Side-chain swaps in a nanobody against a SpoU-type methyltransferase

The target was a tRNA/rRNA methyltransferase SpoU type domain-containing protein from Bacilli.

Target sequence: MTNHVVLYEPLMPANTGNIARTCAGTDTVLDLIEPLGFSLDDKHMKRAGLDYWDKVKINKHDSLEDFFSYIAS

Starting nanobody, numbered sequentially along the chain: QVQLQESGGGLVQPGGSLRLSCAASGSIRSDDWVGWYRQAPGKQREPVAISLSEDRIWYAEPVKGRFTISRDNAQNKVYLQMNSLKPEDTAVYYCWLMRILGGGDSWGQGTQVTVSS

A model of the two together, with the target as the first chain:
Amino acid sequence: MTNHVVLYEPLMPANTGNIARTCAGTDTVLDLIEPLGFSLDDKHMKRAGLDYWDKVKINKHDSLEDFFSYIAS
Amino acid sequence: QVQLQESGGGLVQPGGSLRLSCAASGSIRSDDWVGWYRQAPGKQREPVAISLSEDRIWYAEPVKGRFTISRDNAQNKVYLQMNSLKPEDTAVYYCWLMRILGGGDSWGQGTQVTVSS
Repeated sequence: MTNHVVLYEPLMPANTGNIARTCAGTDTVLDLIEPLGFSLDDKHMKRAGLDYWDKVKINKHDSLEDFFSYIAS
Repeated sequence: QVQLQESGGGLVQPGGSLRLSCAASGSIRSDDWVGWYRQAPGKQREPVAISLSEDRIWYAEPVKGRFTISRDNAQNKVYLQMNSLKPEDTAVYYCWLMRILGGGDSWGQGTQVTVSS
């Protein structure tokens, strides 16, 4: 069983950065479900403290339905 | 890991109603996502109704207005009230729980719902 942290409509990049850092250290997948209140480009990630971005398994889902279907697959 | 057990499935005529129940062996937390999936023969398992919190609920389009999910965290129960049932609703219905803050998910064993004349 794979550990997941699931964030739906995250509006605070700094909170997302702290969570991603924990996920990188615990072999936990981070699932982000749109809408996001921020961009996932490199500049925004560094500003939010997501300098561990390359070490985190991150899935982005365009909607709740997409995430639910992903879980069932 | 929380264990889930569904009940309430059965055979019902079109237009009828059924109420599914799901008992959890552990606590259902306020931030757990809980709900129901279904799988018809030869099809992929699909989401039906998911409670994201006590106040936030998602329904699949084919069931909106006919199905109502509820959760009773104090009793560790999740319910699915299914009204105006159609033959297309025939499936095995699975209870699902996900610990979204650093856990995994759990599935029930399923309960058969058959809508047929």

All structures and outcomes were computed rather than measured, with changes in binding reflecting how a structure prediction model rated each variant's interface.

L52M, in the binder's CDR2, left the modelled interface about as good as before. Leucine lay against target Y8 and L64, while methionine kept only L64, and binder Q1 lost its contact with target M1. Neither loss appeared to matter much, and the starting design remained the incumbent.

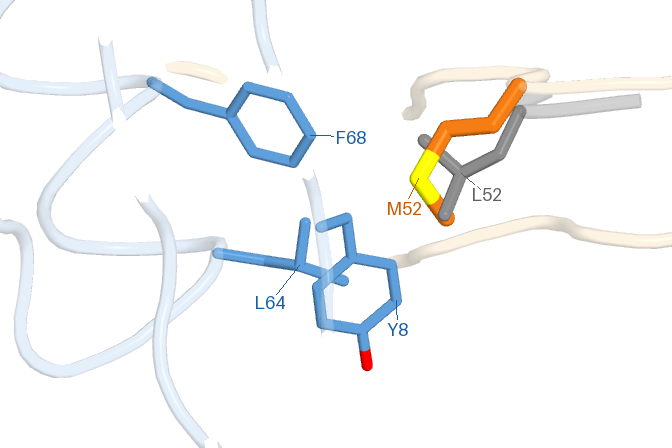
L52M beside target Y8, L64 and F68, with the old side chain gray, the new one orange and target residues blue. Each close-up shows one of several predicted models, with close polar atoms joined by dashes; the discussion ignores those that don't recur across predictions.

I50Y, also in CDR2, made the nanobody less likely to bind, by the model. Isoleucine had rested on target F68. Tyrosine may have been too bulky there, but the variant could not be placed reliably on the target, so that remained a guess.

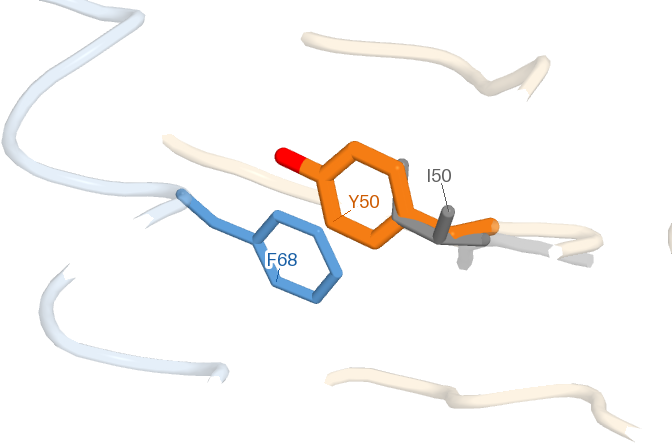
I50Y with target F68.

With G102F, in CDR3, the modelled interface improved. The main-chain hydrogen bond to target H4 survived, and the new ring reached target V5, T22 and T28, probably covering nonpolar surface that glycine had left bare. This variant became the incumbent.

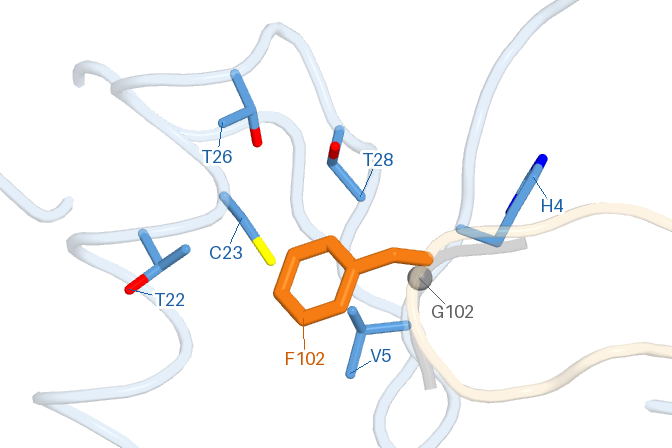
G102F among target H4, V5, T22, C23, T26 and T28.

W33G, in CDR1, was expected to be a far weaker binder. The tryptophan had spanned a hydrophobic patch formed by the target's V6, Y8, I33, L64, F67 and F68. Without it the model found no dependable binding arrangement, suggesting that the indole anchored the complex.

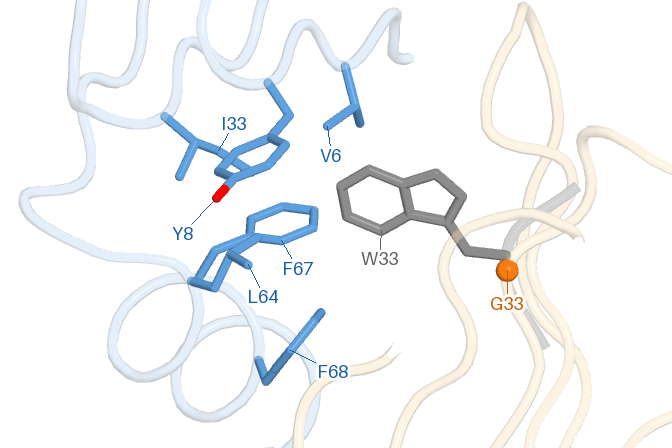
W33G facing target V6, Y8, I33, L64, F67 and F68.

W33F, at the same position, gave a weaker predicted binder. Phenylalanine still met target V6, Y8, F67 and F68 but fell short of target I33 and L64. Binder L52 and M98 picked up contacts, which apparently did not make up for the smaller ring.

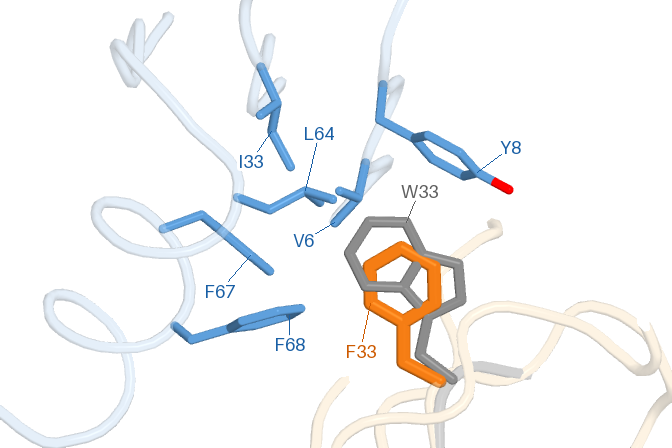
W33F facing target V6, Y8, I33, L64, F67 and F68.

F102A, back in CDR3, caused the modelled interface to deteriorate. Alanine retained the backbone bond to target H4 but gave up target V5, T22 and T28. Binder G103 also lost its backbone bond to H4, although binder M98 gained some packing. The benefit at 102 thus seemed to require more side chain than a methyl group.

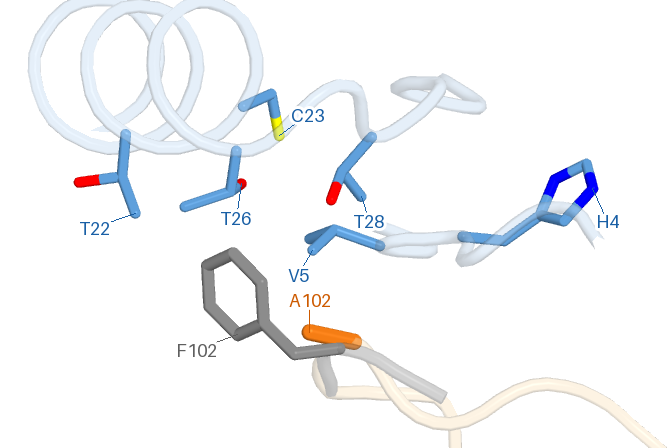
F102A among target H4, V5, T22, C23, T26 and T28.

The CDR3 variant D105Q was more likely to bind, by the model. Aspartate had only grazed target I71, whereas glutamine lay against it and hydrogen bonded to its backbone. Binder M98 also met I71, and framework W107 reached target A72. A longer, neutral side chain able to donate a hydrogen bond plausibly suited this helix end better than a carboxylate. The incumbent became G102F/D105Q.

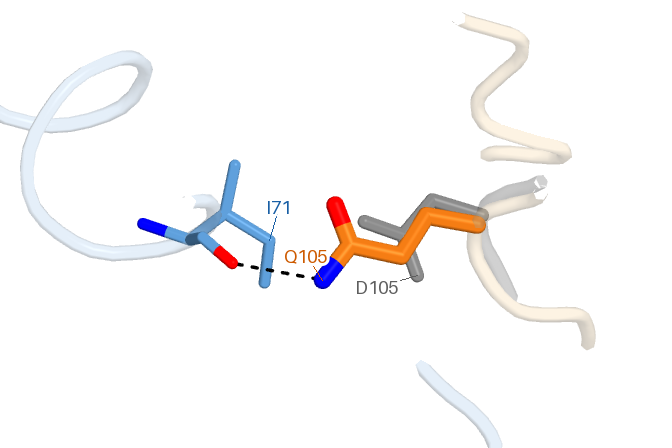
D105Q next to target I71.

I100T, in CDR3, made no appreciable difference to predicted binding. Threonine preserved both the backbone hydrogen bond and the side-chain contact with target V6, though binder M98 slipped off target I71. The beta-branched shape it shares with isoleucine may have been enough. The incumbent kept I100.

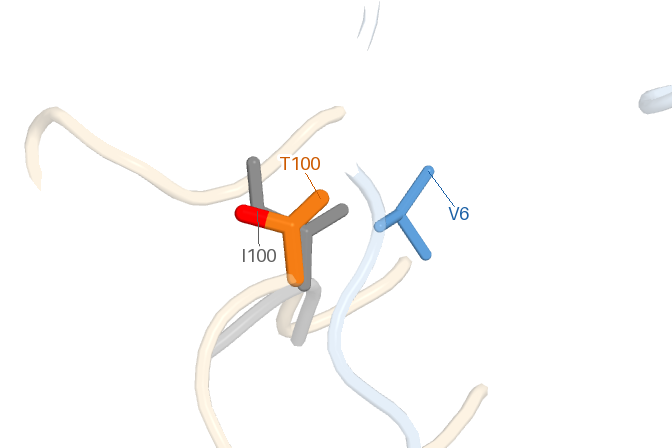
I100T next to target V6.

The modelled interface deteriorated with W33M in CDR1. Methionine merely brushed target V6, F67 and F68, and binder L52 traded target Y8 for F68. Hydrophobicity alone seemed insufficient, since the flexible chain did not cover what the broad, flat indole had.

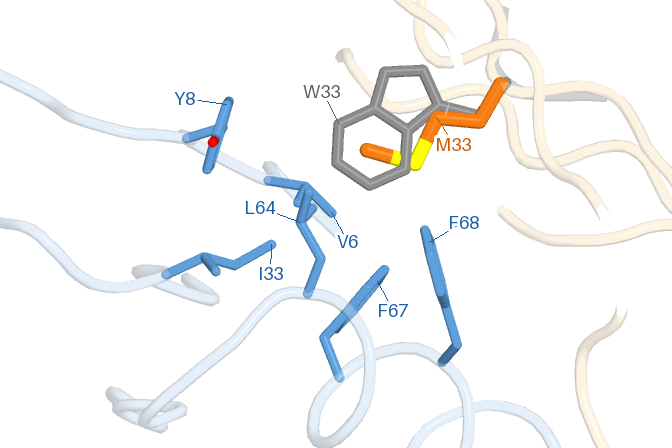
W33M facing target V6, Y8, I33, L64, F67 and F68.

G103S, in CDR3, was much less likely to bind, by the model. Glycine's backbone bond to target H4 gave way to a glancing contact. Binder F102 lost target T28, and binder M98 and Q105 both lost their packing against target I71. The spread of these losses suggested that even a small side chain displaced the loop.

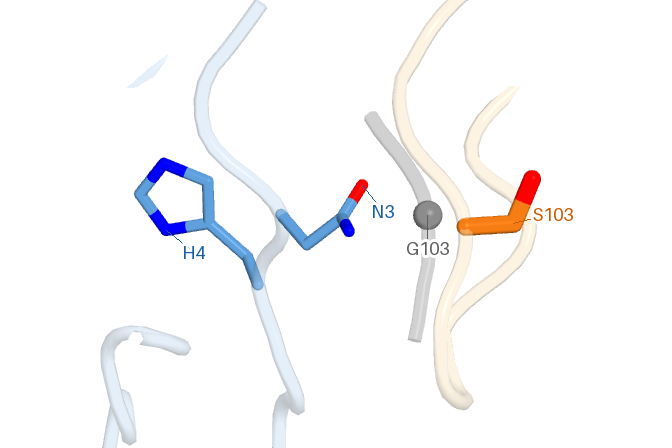
G103S near target N3 and H4.

E54R, in CDR2, was expected to bind about as well as the incumbent. Neither side chain made a lasting contact with the target, which probably explained why reversing the charge mattered so little. The swap was not kept.

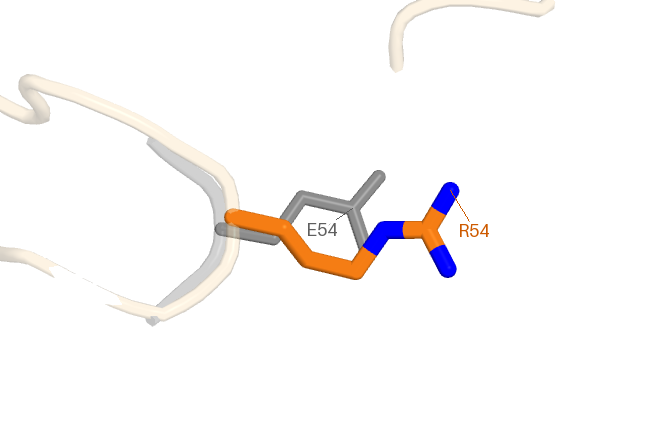
E54R, with no target residue close enough to be drawn.

L101W, in CDR3, was expected to be a stronger binder. Leucine had only skimmed target H4, but tryptophan settled against target V5, L7 and I19. The larger ring appeared to bridge aliphatic side chains from a strand and a helix that leucine had not engaged. G102F/D105Q/L101W took over as the incumbent.

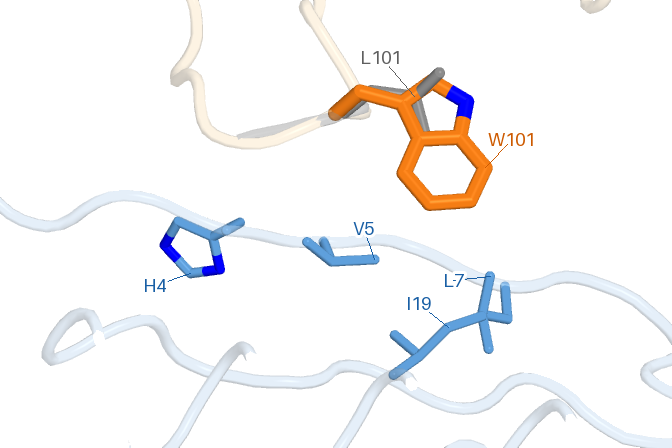
L101W with target H4, V5, L7 and I19.

With R99N, in CDR3, the modelled interface deteriorated sharply. Arginine had made only marginal contact with target H4 and asparagine made no consistent contact, so the direct interactions did not explain the size of the drop. Elsewhere, binder L52 and M98 gained contacts, but W96 lost target F68, M98 lost target H4 and W101 lost target I19. The arginine may have helped to hold CDR3 in shape.

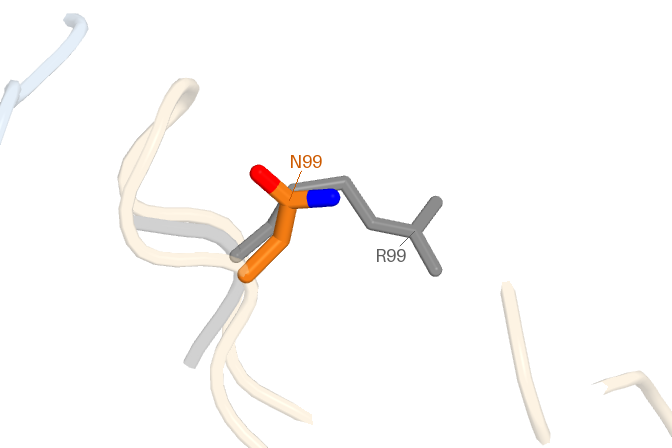
R99N, with no target residue near enough to be shown.

I100F, one position along, gave a far weaker predicted binder. Phenylalanine still touched target V6, but the backbone bond to it was gone. Binder F102 lost its backbone bond to target H4 and its contact with V5, while binder W101 came away from target L7. Given that threonine had been tolerated, the likely problem was a bulky ring prying the loop off the target strand.

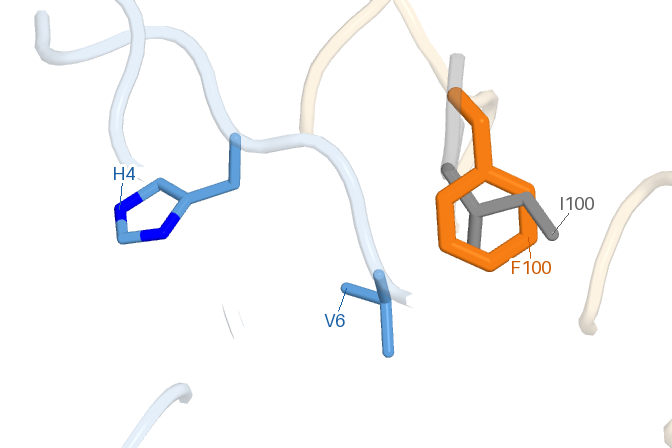
I100F beside target H4 and V6.

By the model, G103T in CDR3 made binding far less likely. Threonine had only faint contacts with target M1, T2, N3 and H4, and the backbone bond to H4 disappeared. Binder W96, M98 and F102 lost target F68, H4 and V5, respectively, though M98 gained target F67. As with serine, the position seemed to need glycine's small size or backbone freedom.

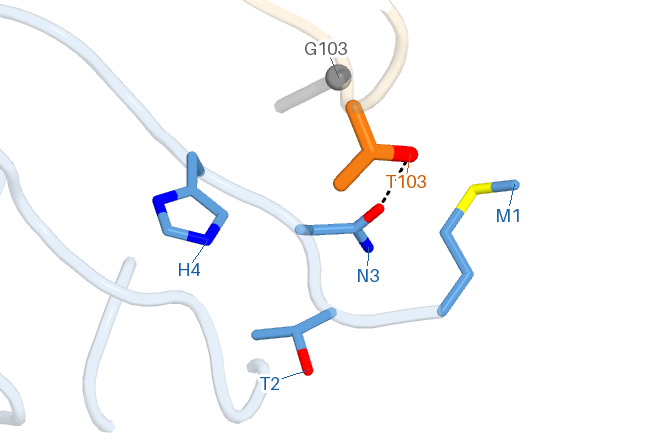
G103T near target M1, T2, N3 and H4.

L52F, in CDR2, was expected to be a weaker binder. The ring kept target L64 but exchanged target Y8 for F68. Binder R56 lost its salt bridge to target E9, and binder W58 and W96 lost target L64 and F68, respectively. Methionine had also given up Y8, with no evident cost, so crowding of the neighbours by a rigid ring was the likelier cause.

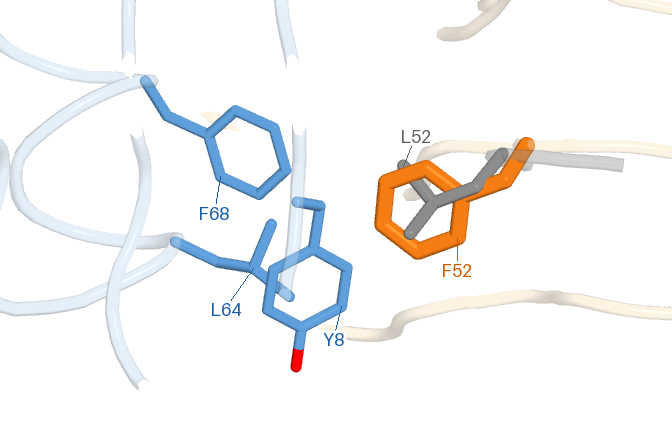
L52F beside target Y8, L64 and F68.

The best design overall was L101W/G102F/D105Q. By the model it was far more likely to bind than the starting nanobody, although its interface was predicted with only moderate confidence.

Final sequence: QVQLQESGGGLVQPGGSLRLSCAASGSIRSDDWVGWYRQAPGKQREPVAISLSEDRIWYAEPVKGRFTISRDNAQNKVYLQMNSLKPEDTAVYYCWLMRIWFGGQSWGQGTQVTVSS

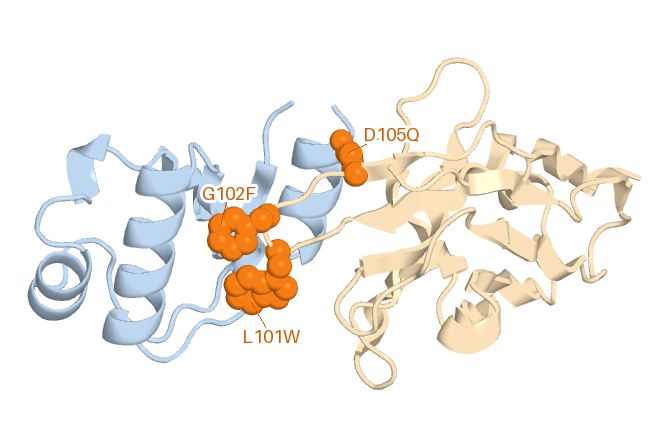
The final complex, with the target pale blue, the binder pale orange and the side chains changed by L101W/G102F/D105Q as orange spheres.

The predictions favored a binder that covered the hydrophobic patch around target F68 and paired its CDR3 backbone with the target strand at H4 and V6. On the patch, binder position 33 did best with tryptophan, supported by binder Y37, P47, I50, W58 and W96, with leucine or methionine at 52. Along the strand, the model preferred a beta-branched residue at binder position 100 and glycine at 103, with large aromatics at 101 and 102 reaching target V5, L7, I19, T22 and T28. It also preferred glutamine to aspartate at binder position 105, against target I71, and arginine to asparagine at 99, despite little direct contact there.

The swaps to avoid, according to the predictions, were smaller side chains at binder positions 33 and 102, aromatic rings at 50, 52 and 100, and replacement of the glycine at 103. Added bulk helped in the model where it reached uncovered target surface while leaving the backbone pairing and neighbouring contacts intact.